# Nanobody variants against a TetR/AcrR family regulator

The target was a TetR/AcrR family transcriptional regulator from Mycobacteriales: MPSDAIAQPATAELTGREARWERHNSERQKRILTSAVELIEERAAGAEVSVQQIADRAGLAKSVVYRQFSGRDDLDRRVRAFVLGQFAAALDASMSISVGTLDEILTRTISAVAEWITEHPRIHEFMGTGPTDYDDESIDAISSLKATIADSARATITEVGRSVGIDSSPFDSLPFAVVTMVEGTLTHWVRSADPKPSRDEIVADLAKYTWYMFDGVARSSGLTIDPHVELSTLIAELVSSDAQSRPD

The starting nanobody, numbered sequentially along its chain: DVQLVESGGGLVQPGGSLRLSCAASGFTIRSFGMGWFRQAPGKEREFIGAIKKNSGKTYYEVSEKGRFTISRDNSKNTLYLQMNSLRPEDTAVYYCAADFFDTKKDDYTYWGQGTLVTVSS

Predicted complex (target, then binder):
């Protein structure tokens, strides 16, 4: 390469040119991944989705796809990452404690999972069929998702406990226990040709079971929490009560 | 939904320091693998380093050893790149990236638009 490092790039021009190039490549990657997801959803279980089919759907030459992905395993891993990233982001929104009562937060979050499993059965099956994490090839995508959601919930509980002056350690195992119960129950429930109880009923049941476990742990730690009061209001009251009882 | 916005770029003198920020929205950064990249004029985009989800363990490209530090603040949902002892060859557009899985390669799913860092007297 020439060492024309003596050439000083125009900062604004460089940024504009490189920004356009990166946006174009990002858009191509997104088209390829979106096309793969669409084709997986459309195919019968066990049917292969070829790179040529993905390229055709994306409106790209096959060679362009191969420049973006270093083989079939790489493509599949990145499709799984894409789908789980979108789903995890949607669940984070449902799990936000800034809006709703505890009961409402549990219900809407579990409802989102039930809806996804019911409406995307081919994708759900695809997520379970291969290693997806560089550090542990034995972990399938669903197991990784469960661990991620549980850790996110645990972090939230820890932060709330810290802000209200409560030891959250009695709750450390609860999020993973809940995630395991919800995922396993919904996965089993959806396999029936005529699932019983209804989706609304199984969601309500699971939200209720989750509440019972949370309430049990809370009461064993001296806390009584009303699941029908706006959670942000409850937290604000506990913060205020803790601040008044602290020595100056 | 998922967005990454870099900031903190600008003009800095050789030997100076700069901290870049990457504000994430639409997801919790603790739950994603995150990385920093840069692209200098006329060069391919290069990996700087990554931070693993959950554990927060960091990894760096060997050429950046000791000068750059990746950190995150989960309460602000923000990833940082601290750059010290800056040189003119560090002039580049700096990008943050995120993926649901931990990764070290260009296979991150979500990318920011970049922030320009210019190291010049």

All structures and binding effects described here were computed rather than measured.

## Y to L at position 108

The first variant changed Y to L at position 108, in CDR3, and was predicted to bind far worse than the starting design. Y108 had only grazed the target's Q29 and R78, yet with leucine the nanobody could not be placed reliably. Such marginal contacts did not explain the loss, though the ring may have supported the loop's shape.

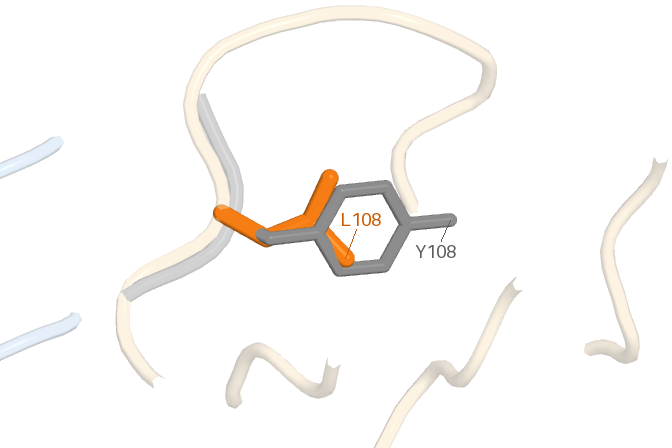
Y to L at position 108, overlaid on the earlier pose, with the old side chain gray and the new one orange; target residues, blue elsewhere, are too distant to appear. Here and below, any dashes link polar atoms that lie close in one sampled model; the description keeps to bonds found in a majority of the models.

## R to K at position 30 and K to Y at position 52

Pairing R to K at position 30 in CDR1 with K to Y at position 52 in CDR2 made predicted binding much worse. R30 had formed a salt bridge with the target's D151 and rested against its A155, while K52 had paired with its D135. No dependable complex emerged. Tyrosine removed a charge and lysine shortened the reach of another, so either could have been responsible.

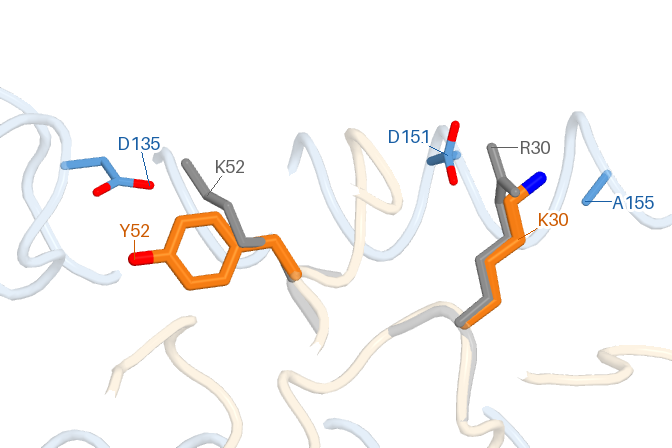
R to K at position 30 and K to Y at position 52, overlaid on the earlier pose beside target D135, D151 and A155.

## R to D at position 30

With R to D at position 30 alone, the nanobody was predicted to bind far worse. Its placement became uncertain, plausibly because a carboxylate would repel the target's D151 where arginine had attracted it, and would offer less surface to target A155.

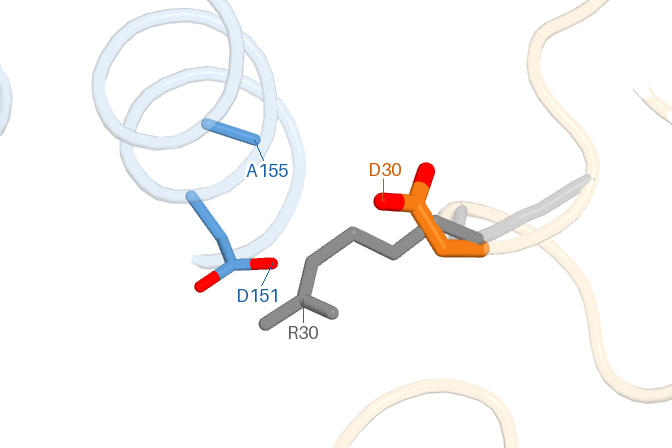
R to D at position 30, overlaid on the earlier pose near target D151 and A155.

## F to Y at position 32 and D to Y at position 107

A variant combining F to Y at position 32 in CDR1 and D to Y at position 107 in CDR3 was predicted to bind much worse. F32 had lain against the target's G85, and D107 near the like charge of its D74. The new binding mode was unresolved. Either the added hydroxyl at 32 or the bulky ring at 107 might have crowded the interface.

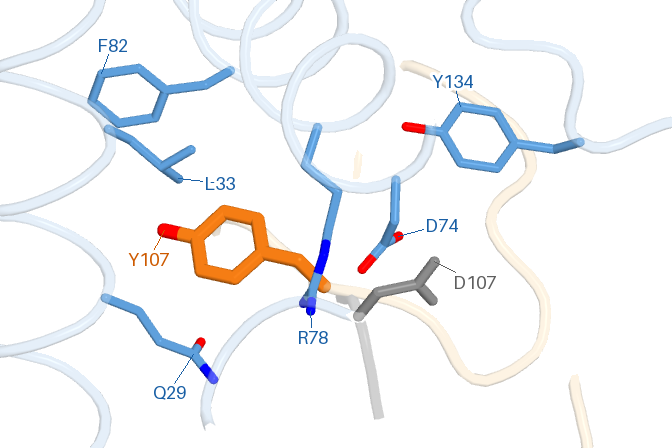
D to Y at position 107, with target residues including D74, R78 and Y134.

## F to T at position 101

Predicted binding was far worse after mutation of F to T at position 101. This CDR3 ring had nestled among the target's R80, A81, L84 and T132. Small, polar threonine probably could not fill that space, and the variant found no convincing fit.

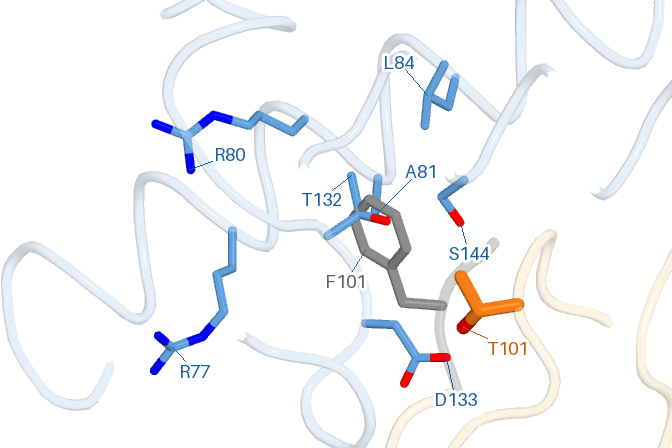
F to T at position 101, among target residues including R80, A81, L84 and T132.

## K to R at position 52

Changing K to R at position 52 gave a design predicted to bind worse. Lysine had formed a salt bridge with the target's D135, and although arginine kept the charge, the complex could not be modelled with confidence. Its broader tip perhaps fitted less well. The starting sequence remained the best design so far.

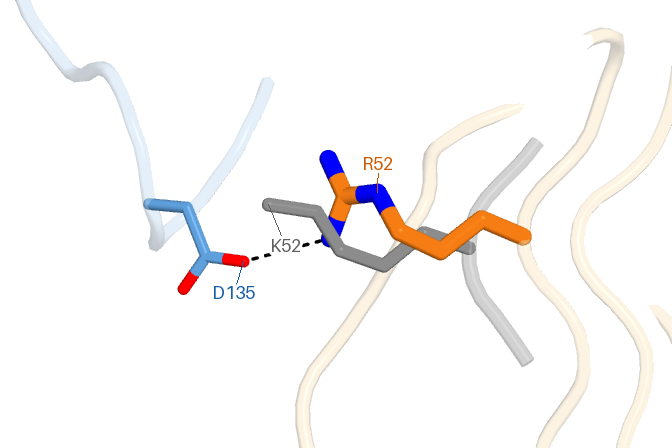
K to R at position 52, with target D135.

## S to N at position 31

The variant with S to N at position 31, in CDR1, was predicted to bind better. Serine had just brushed the target's T148 and S152, whereas asparagine leaned on T148 and hydrogen-bonded to target D92. The longer amide apparently spanned a gap that serine could not. This became the best design so far.

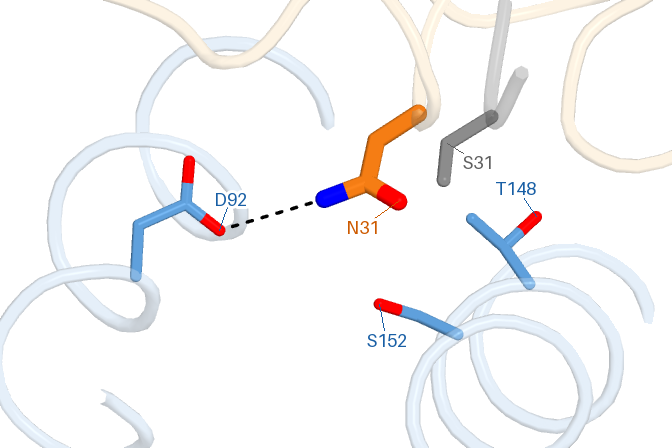
S to N at position 31, with target D92, T148 and S152.

## T to R at position 28

On that background, T to R at position 28 in CDR1 led to better predicted binding. Threonine had hydrogen-bonded to the target's D92. Arginine lay against that aspartate, formed a salt bridge with it and hydrogen-bonded to target S152, while the binder's R30 regained contact with target A155. A long cationic side chain seemed well suited to this acidic spot, and R28 was carried forward with N31.

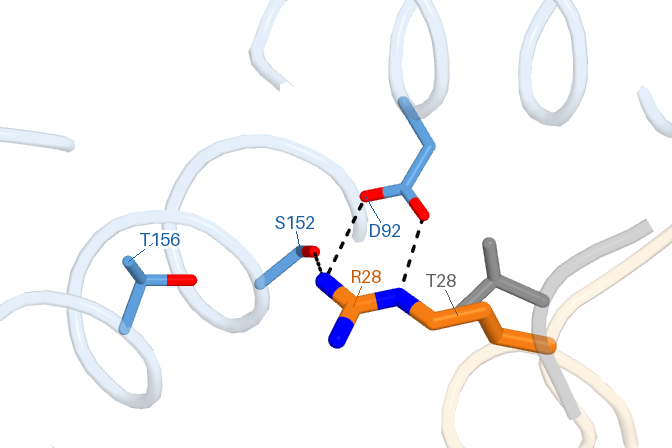
T to R at position 28, with target D92, S152 and T156.

## D to Q at position 102 and D to W at position 107

With two CDR3 mutations, D to Q at position 102 and D to W at position 107, the nanobody was predicted to bind far worse than the best design so far. The aspartates had sat near the target's D133 and D74, respectively, and D107 had also touched and hydrogen-bonded to target Y134. Despite removing like charges, the variant had no trustworthy placement. Tryptophan may have been too large, but its effect could not be separated from glutamine's.

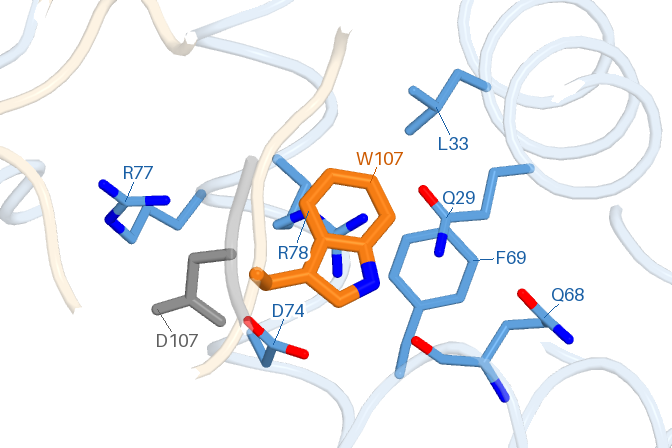
D to W at position 107, overlaid on the earlier pose near target residues including D74, R77 and R78.

## K to L at position 53

Mutating K to L at position 53, in CDR2, left predicted binding much worse. The lysine had hydrogen-bonded to the target's T148, and the leucine variant could not be positioned reliably. Leucine's side chain cannot donate a hydrogen bond, which suggested that the polar tip mattered.

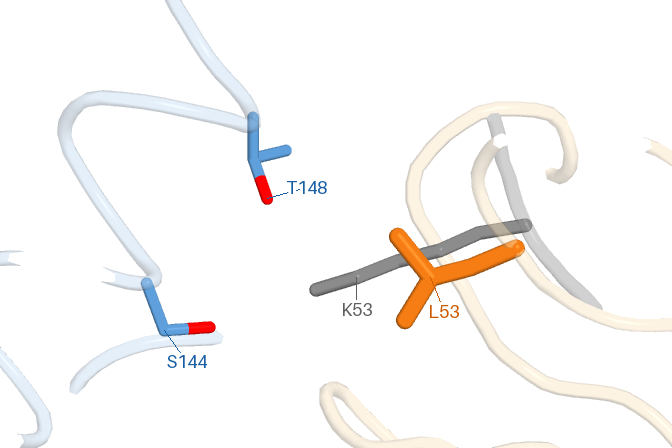
K to L at position 53, overlaid on the earlier pose beside target S144 and T148.

## F to H at position 101

The design carrying F to H at position 101 was predicted to bind far worse. In the best design so far, F101 contacted the target's R77, R80, A81, L84, T132 and S144, and histidine left the binding mode in doubt. Taken with the threonine result, this implied a need for phenylalanine's size and hydrophobicity, which a smaller, polar ring did not meet.

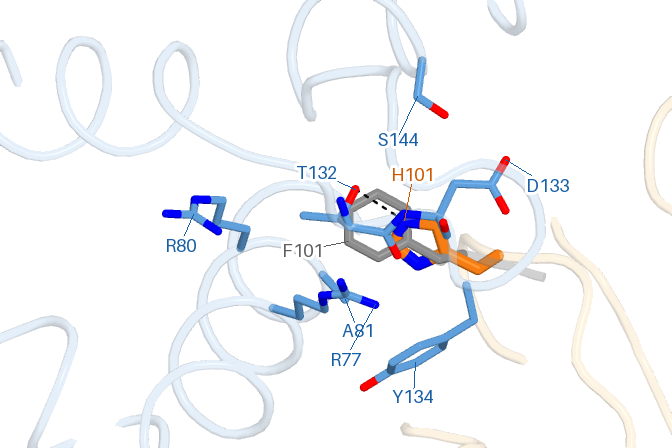
F to H at position 101, among target residues including R77, R80, A81 and T132.

## D to G at position 107 and T to S at position 109

Together, D to G at position 107 and T to S at position 109 made predicted binding worse. Glycine removed the charge near the target's D74 and made a backbone hydrogen bond to its R77, but gave up the contacts with its Y134. Further along CDR3, T109 had rested on target F82, whereas serine only skimmed target R78, A81 and F82. The binder's R30 also lost contact with target A155. Looser packing or a more flexible loop could have outweighed the new bond, and neither mutation was kept.

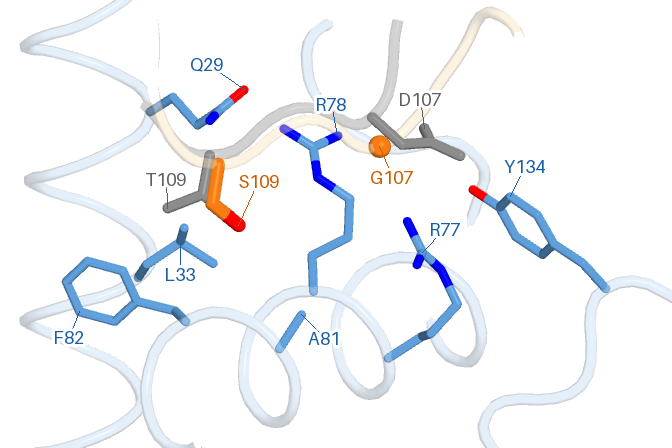
D to G at position 107 and T to S at position 109, with target residues including R77, F82 and Y134.

## N to G at position 54 and D to A at position 107

Combining N to G at position 54 in CDR2 with D to A at position 107 produced a variant predicted to bind better. N54 had sat against the target's D151, which glycine scarcely reached. Alanine lost the aspartate's contacts with target Y134 and only lightly met target R77 and R78. These thinner contacts did not account for the gain. Relief of repulsion from target D74, without a bulky ring or glycine's flexibility at 107, was one possibility, but neither mutation was tested alone. Both were carried forward.

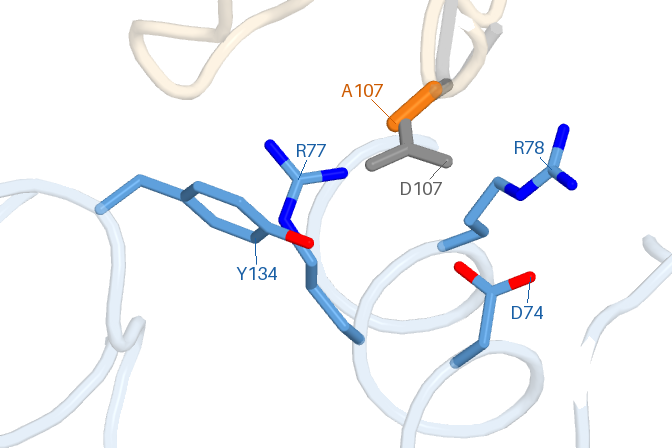
D to A at position 107, with target D74, R77, R78 and Y134.

## D to T at position 99

After D to T at position 99, in CDR3, the nanobody was predicted to bind far worse. D99 had formed a salt bridge with the target's R77, which neutral threonine could not replace. That loss probably explained why no well-defined complex was obtained.

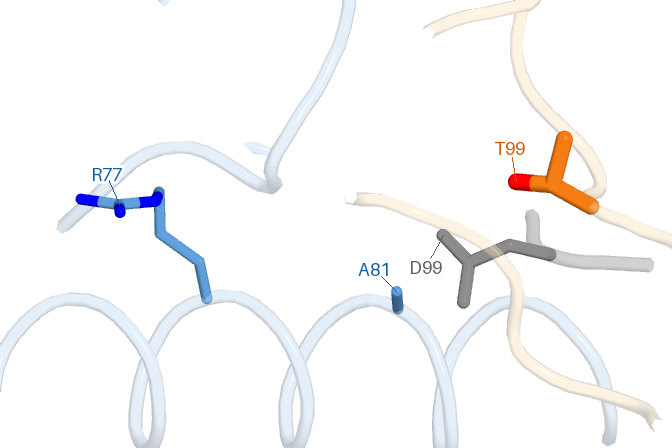
D to T at position 99, with target R77 and A81.

## The final design and what the predictions favored

The best design overall carried R28, N31, G54 and A107. It was predicted to bind far better than the start, with a confidently modelled interface.

Its sequence: DVQLVESGGGLVQPGGSLRLSCAASGFRIRNFGMGWFRQAPGKEREFIGAIKKGSGKTYYEVSEKGRFTISRDNSKNTLYLQMNSLRPEDTAVYYCAADFFDTKKDAYTYWGQGTLVTVSS

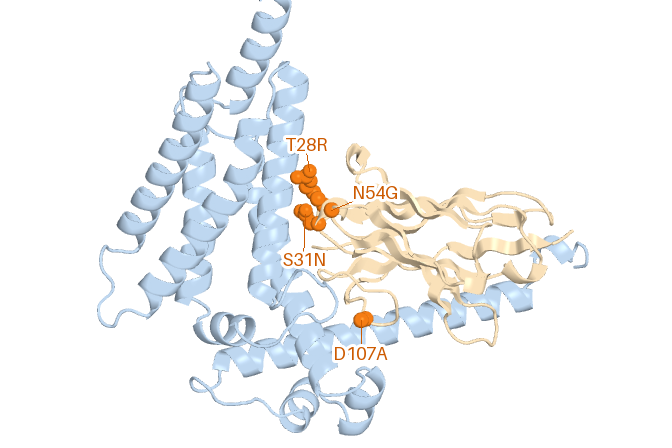
The final complex, with the target pale blue, the binder pale orange and side chains that differ from the start as orange spheres.

The predictions favored a hydrophobic centre, with the binder's F100 and F101 against the target helices bearing A81, L84, S144 and T148, supported by F32 on target G85 and T109 on target F82. Of these, only F101 was varied alone.

Around that centre they favored complementary charges: binder R28 with target D92, R30 with D151, and D99 with R77. The untested framework residue R45 also paired with target E22. Polar side chains with enough reach, N31 and K53, suited the region around target T148. Lysine was preferred at 52, although its salt bridge was absent from the final model, and alanine was favored at 107 in company with glycine at 54.

The predictions argued against an acid at binder position 30, smaller polar residues at 101, leucine at 53 or 108, and loss of the charge at 99. Large aromatics at 107 also looked unfavorable, though they were tried only alongside other mutations.